Q: The target is NusB, a bacterial transcription antitermination protein, and the binder is an 84-residue minibinder.

Target sequence: MNSAAKSGGTNKAGGKKPGAGSRSLSREFALRALYAQQLSAQDEVEVAAHVREDADFAKANMAYFEALFHGVLTEIADLELKLAPHLDRPVGELSPIERGILLIGAHELANCPDVPYRVAINEAVELAKKYGGTDGHKYVNGVLDKLARLMRPDEFQRKA

Starting design: MEERRERIEEEIRELYEEFWERFEEGDLEERWEIFDEFFDNYLAFKEYLEDNEELFSEEDSEELKEMFRDYILEMYERIMEEEQ

Backbone model:
């Protein structure tokens, strides 16, 4: 009877988001763009254009990719300041992959309140598993967990 | 096989509906606890997919995880609206 009209059963429950594209893939492309930009010192616009030429980019959320890439580059100094107290070494000793992942994660924790902190951390850990070294995901998890305790206190302290 | 994917989509939906019923009746603290429990189920589901890679194409695995995350975001959005 009330199968389709339940308040929780919005049209979004169909499992497909019209026109949204994958945010996980957007984070992955943002990491690749940050990696390219850091090592080559290429122009932000040129790097973004090159990444968008990838055949799989059509599955990503373009707007979210652009927000992540531009936001991280614009805020990089502030994000590094937020990360630094939680690192076990100077920022300059981080690998380009670790640094990129941590910057994306820090950006989401600081500036994307529509992303749950557990999602931001989990996505960063997945990137570290895919692109990082053997135990890099554990390091990423530890750093971002400490940062989330500060940036998302209401969300983080449910079981204290 | 498409039957397997559709079966799993239905199981995720049924799980979400069960959690949602509890979630709707809870206060803010209970809603956060239920949200975290649902997220833990997502993590277990990811492990299941990793342990059974031969049963799912890469595309199907990513789409199933995205579907599960969409439900997580729906719960989160409701909590954030209530905290207003």
């Amino acid at each position: 009877m009330n199968s389709a009209a339940k308040s929780g059963g919005t049209n979004k429950a169909g499992g497909k988001k019209p026109g949204a594209g994958s945010r996980s893939l957007s984070r992955e492309f943002a990491l690749r763009a940050l990696y390219a930009q850091q090592l080559s010192a290429q122009d932000e616009v040129e790097v973004a254009a090159h990444v968008r030429e990838d055949a799989d980019f059509a599955k990503a959320n373009m707007a979210y990719f652009e927000a992540l890439f531009h936001g991280v580059l614009t805020e990089i100094a502030d994000l590094e300041l937020k990360l630094a107290p939680h690192l076990d070494r100077p920022v300059g000793e981080l690998s380009p992959i670790e640094r990129g992942i941590l910057l994306i994660g820090a950006h989401e924790l600081a500036n994307c309140p529509d992303v749950p902190y557990r999602v931001a951390i989990n996505e960063a850990v997945e990137l570290a598993k895919k692109y990082g070294g053997t135990d890099g995901h554990k390091y990423v998890n530890g750093v971002l967990d400490k940062l989330a305790r500060l940036m998302r206190p209401d969300e983080f302290q449910r079981k204290a | 096989m498409e039957e397997r994917r559709e079966r799993i989509e239905e199981e995720i939906r049924e799980l979400y509906e069960e959690f949602w019923e509890r979630f709707e009746e809870g206060d803010l603290e209970e809603r956060w606890e239920i949200f975290d429990e649902f997220f833990d189920n997502y993590l277990a589901f990811k492990e299941y997919l990793e342990d059974n890679e031969e049963l799912f194409s890469e595309e199907d695995s990513e789409e199933l995880k995205e579907m599960f995350r969409d439900y997580i975001l729906e719960m989160y959005e409701r909590i954030m609206e209530e905290e207003q």

How does this design sit on NusB?

A: The structures and binding outcomes here are all computed predictions, not assay measurements. The binder uses its second and third helices. Its F35, L73 and Y76 gather around NusB's P116, in a loop, while F39 lies against NusB's R118 and V119, and W32 against E155 and R158. Salt bridges join binder D36 and D40 to target R118, binder K46 to target E126, binder R69 to target E123, and binder E83 to target R158.

Q: What does F35W/E66A/Y71R do?

A: Computed binding goes down sharply. In the starting design, F35 on helix 2 rests against NusB's P116, while E66 and Y71 on helix 3 only graze the target, at S22 to S24 and at A13 respectively. The mutant cannot be placed reliably, so its contacts are unknown. Tryptophan may be too bulky beside the proline, but no mutation can be blamed individually.

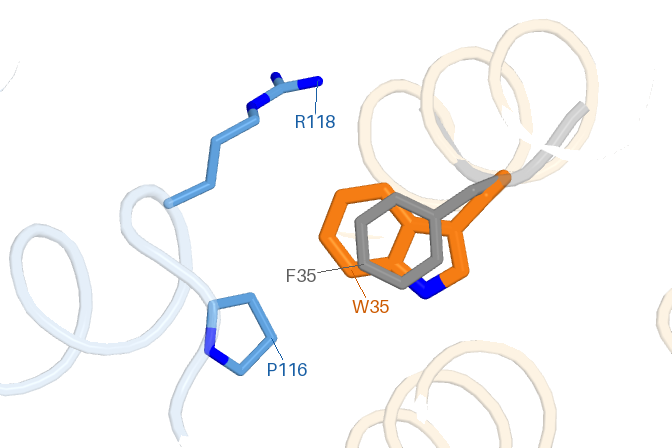
F35W near target P116 and R118, with the old side chain gray, the new one orange and target residues blue. The close-ups each come from a single predicted structure, whose polar contacts are dashed; only those that persist from model to model count as bonds in the text.

Q: What about Y76H?

A: The calculation strongly disfavors it. Y76, on helix 3, lies along NusB's D114, V115, P116 and E155, hydrogen-bonding to E155 and the P113 backbone. In a shifted complex, histidine reaches only D114 and P116 and bonds to the D114 backbone. The shorter side chain apparently cannot span the same surface in this design.

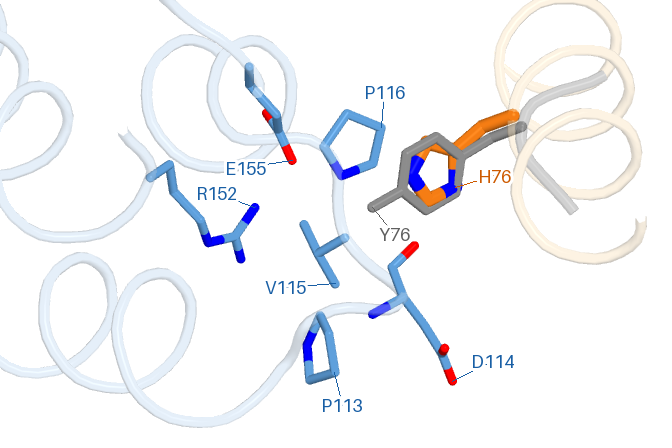
Y76H with target P113 to P116, R152 and E155.

Q: And Y42L, on helix 2?

A: Predicted affinity decreases. Y42 only brushes NusB's N122 and E123, and leucine makes no lasting contact. The binder also moves, separating its W32 from target E155 and breaking a backbone hydrogen bond between its D36 and target R118. The tyrosine may help set the binder's position despite its light touch.

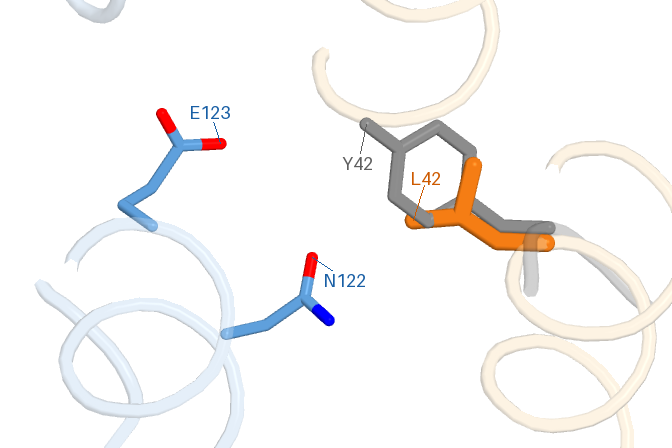
Y42L beside target N122 and E123.

Q: How does D36A fare?

A: It is expected to reduce affinity. D36, on helix 2, forms a salt bridge and a backbone hydrogen bond with NusB's R118, whereas alanine merely skims R118 and K159. The binder repositions and pairs its K65 with target E126, without making up the loss. This basic patch seems to want a polar partner.

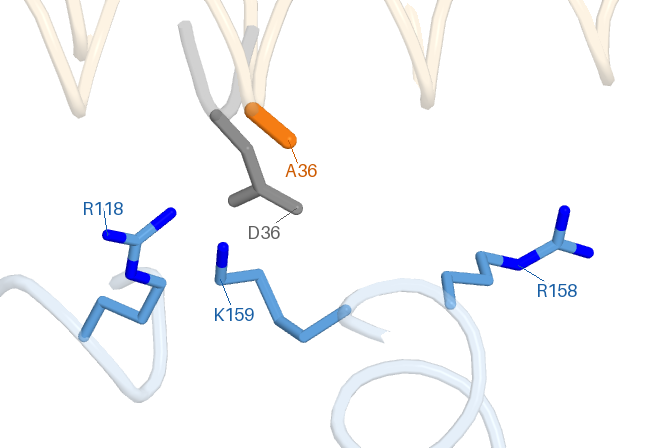
D36A facing target R118, R158 and K159.

Q: What happens with W20K?

A: Computed binding is essentially unchanged. Neither tryptophan nor lysine at this helix 1 position holds a contact with NusB. The binder settles differently and its E58 gains a salt bridge to target K130, with no net benefit. The current lead remains the starting design.

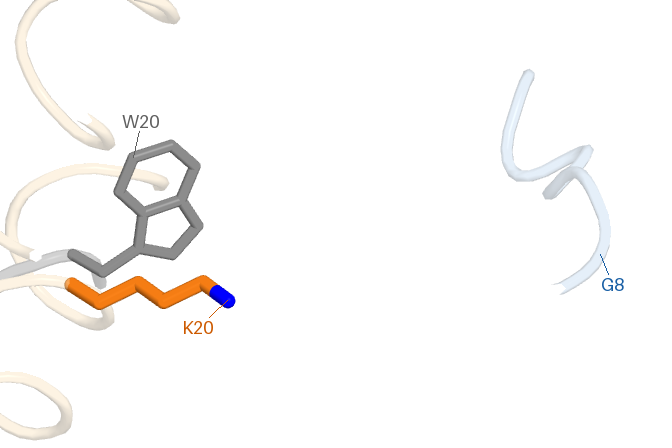
W20K with target G8.

Q: And K46R, which keeps the charge?

A: The calculation has no real preference, so K46 stays. On helix 2, this lysine lies against NusB's E126, forms a salt bridge with it and hydrogen-bonds to N122. With the binder slightly differently arranged, arginine keeps the E126 interactions, loses the N122 bond and approaches the target's positive K129. The larger cation seems to offer nothing extra.

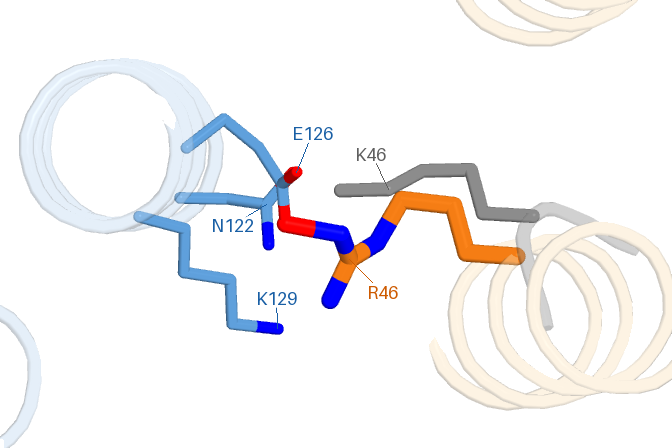
K46R among target N122, E126 and K129.

Q: What does D70S do, on helix 3?

A: Predicted affinity decreases steeply. Neither aspartate nor serine has a persistent contact with NusB, although the binder moves and its F39 picks up target N122. The contacts do not explain this loss.

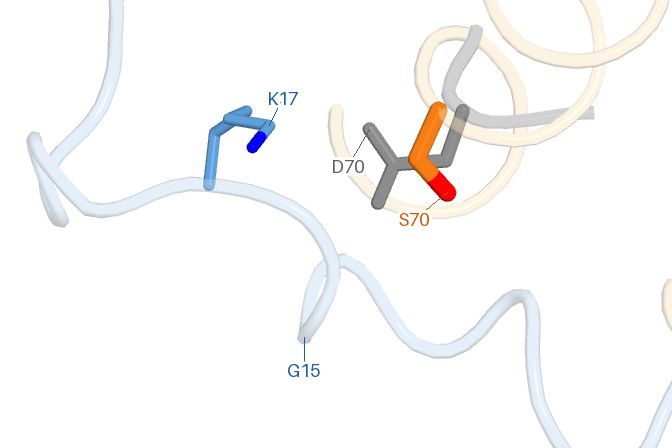
D70S with target G15 and K17.

Q: What about L73Y?

A: Computed binding goes up, and this mutant becomes the current lead. On helix 3, leucine touches only NusB's P116. As the binder adjusts, tyrosine keeps that contact, extends to R23 and V115, and hydrogen-bonds to R27. The gain plausibly comes from a ring that covers more surface and carries a polar tip suited to the nearby arginines.

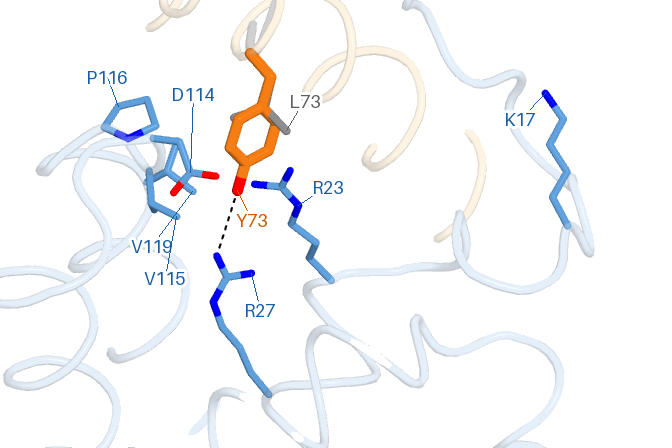
L73Y with target K17, R23, R27, D114, V115, P116 and V119.

Q: From there, how does R69K/I72M/Y73W fare?

A: It is heavily disfavored by the calculation. All three positions are on helix 3. In the current lead, R69 bonds to NusB's S24 and pairs with E123, I72 lightly touches P116 and V119, and Y73 bonds to R27. No dependable arrangement emerges for the mutant. Tryptophan is larger and lacks tyrosine's hydroxyl, which could matter, but its effect is not separable from the others.

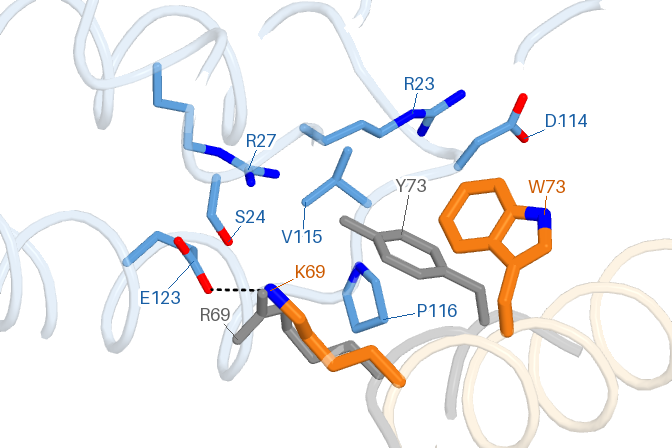
Y73W and R69K with target R23, S24, R27, D114 to P116 and E123.

Q: And R7K/D36N/Y76H?

A: This combination is expected to enhance affinity and takes over as the current lead. Position 7, on helix 1, stays clear of NusB. In the repositioned binder, N36 gives up the salt bridge to target R118 but retains hydrogen bonding to it, bonds to the R158 backbone and leans on K159. H76 again contacts target D114 and P116, covering less than tyrosine does.

Y76H alone lowers computed binding sharply in the starting design, so context evidently matters. N36 or the nearby Y73 may compensate, but no individual mutation can take the credit.

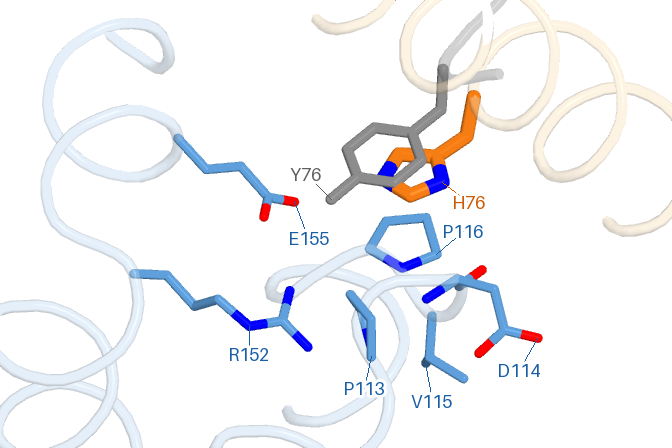
Y76H in this combination, with target P113 to P116, R152 and E155.

Q: What is the prediction for R13E/Y16G/D70H/R78Y?

A: Computed binding goes down. Binder positions 13, 16 and 78 have no stable contact with NusB before or after. D70, which in the current lead rests against target K16, becomes a histidine that just grazes K12 and A13. The binder moves, bringing its K46 against target N122 and pairing its K65 with target E126. Losing an acid near lysines could hurt, as could a flexible glycine in helix 1, but the cause is unresolved.

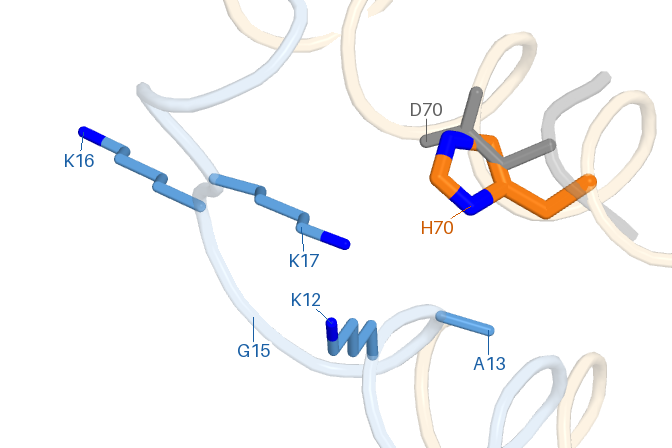
D70H with target K12, A13, G15, K16 and K17.

Q: How about E24Q/N36D/E59D?

A: Predicted affinity decreases. Binder positions 24 and 59 remain away from NusB. The binder resettles, and the restored D36 forms salt bridges with target R118, R158 and K159 while losing asparagine's bond to the R158 backbone. Extra charge pairs therefore do not guarantee better computed binding. The neutral amide may fit this spot better, though the accompanying mutations leave that uncertain.

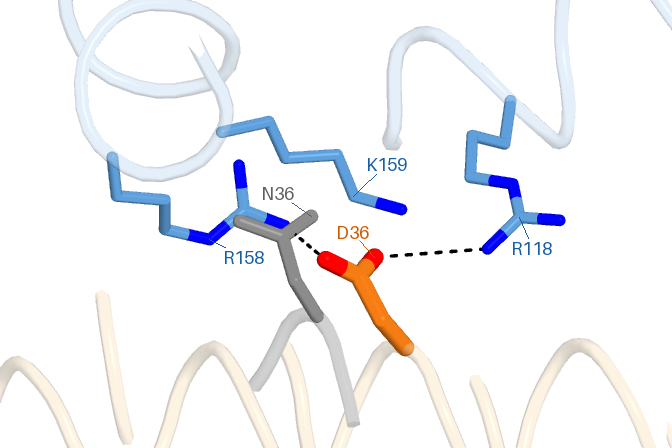
N36D facing target R118, R158 and K159.

Q: And W20F/E50L/E66I?

A: It is expected to reduce affinity greatly. In the current lead, W20 is off the interface, E50 on helix 2 sits near NusB's like-charged E126, and E66 on helix 3 touches and hydrogen-bonds to target S22. The mutant yields no trustworthy complex. Isoleucine cannot make that side-chain bond, and both mutants replacing E66 fare badly, but each carries other changes.

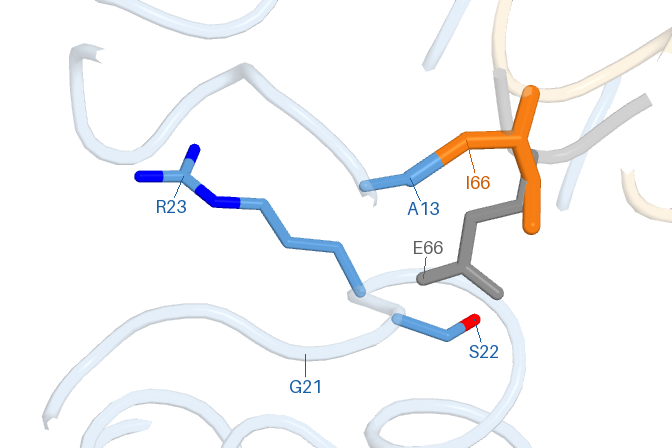
E66I with target A13, G21, S22 and R23.

Q: What does K46M do?

A: The calculation favors it, making it the current lead. Lysine's hydrogen bond to NusB's N122 and salt bridge to E126 give way to methionine lying against E126. The binder also adjusts, with its Y73 now touching target V115. Since arginine brings no gain here in the starting design, a long side chain that packs well may matter more than charge. Methionine also sheds water more easily than lysine.

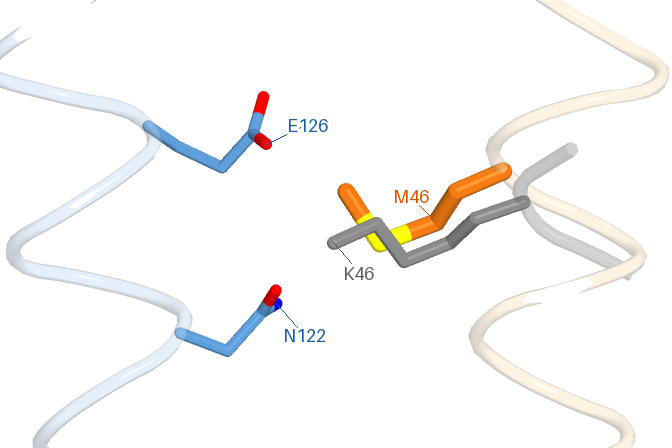
K46M beside target N122 and E126.

Q: What about E83A?

A: Predicted affinity stays about level, so E83 is retained. In the current lead, this glutamate at the end of helix 3 only brushes NusB's R158, and alanine loses touch with it. So marginal a contact appears dispensable.

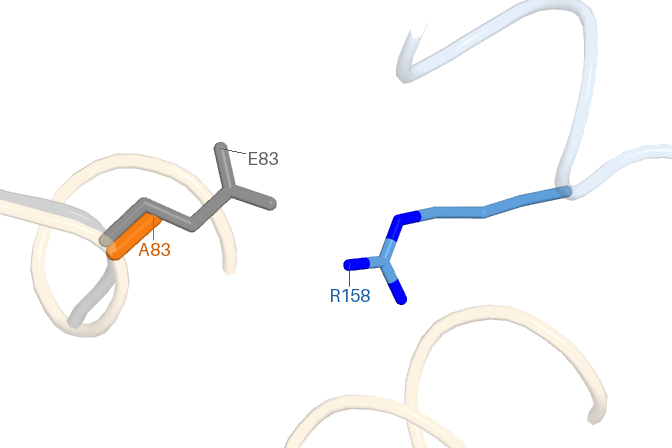
E83A near target R158.

Q: And I8L/R69L/R78E/E82M?

A: Predicted affinity increases, and this mutant becomes the current lead. Only position 69, on helix 3, contacts NusB. Arginine's bond to target S24 and salt bridge to E123 are replaced by leucine nestling against V119, a natural nonpolar match. As the binder shifts, its K65 takes over E123, its E66 bonds to S24, and its L43 meets target N122. Binder D70 parts from target K16, and Y73 from V115. Neighbors taking up arginine's polar roles could explain the gain, although R69L is never tested alone.

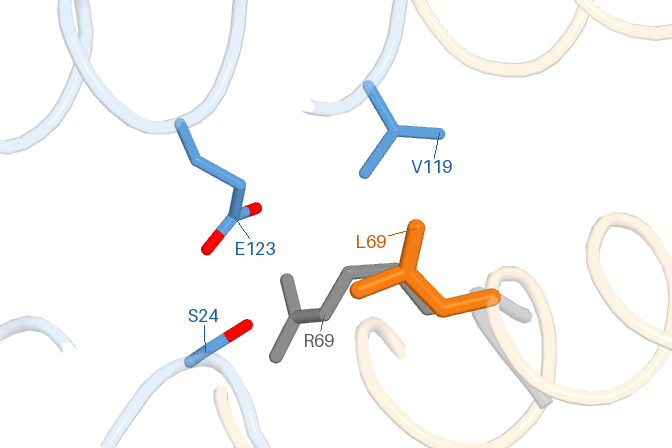
R69L with target S24, V119 and E123.

Q: Which design is best overall?

A: That last mutant, which carries R7K/I8L/D36N/K46M/R69L/L73Y/Y76H/R78E/E82M. Its computed binding is far better than the starting design's, and its interface is predicted with confidence.

Final design: MEERREKLEEEIRELYEEFWERFEEGDLEERWEIFNEFFDNYLAFMEYLEDNEELFSEEDSEELKEMFLDYIYEMHEEIMEMEQ

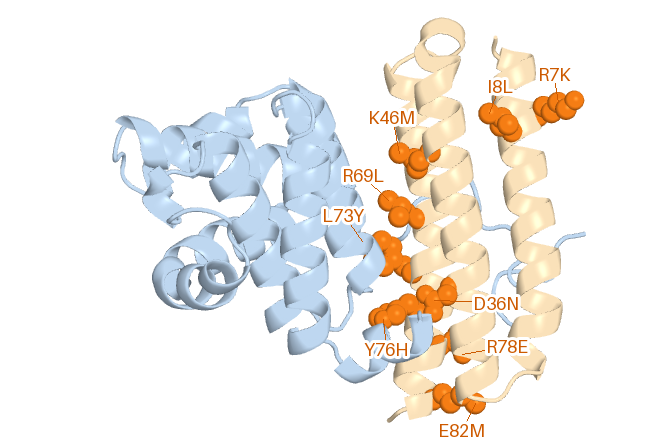
The whole final complex, with the target pale blue, the binder pale orange and side chains that differ from the start as orange spheres.

Q: What does NusB want from a binder?

A: The predictions favor nonpolar cover over the target's P116 and V119, supplied by binder F35, F39, L69, Y73 and H76, with W32 and L28 lying against target R158. The clearest individual gains come from tyrosine at 73, whose hydroxyl can reach target R27, and methionine at 46, against target E126. L69 and H76 are supported only in combination.

Around that core, they favor polar partners. Binder N36 and D40 engage target R118, and E66 bonds to target S22 and S24. Binder K65, E50 and E58 pair with target E123, K129 and K130 respectively.

The calculation disfavors alanine at 36, leucine at 42, serine at 70, and histidine at 76 on its own in the starting design. Tryptophan at 35 or 73 and nonpolar residues at 66 deserve caution, though they appear only alongside other mutations. Overall, the predictions favor close packing and well-placed hydrogen bonds over simply adding salt bridges.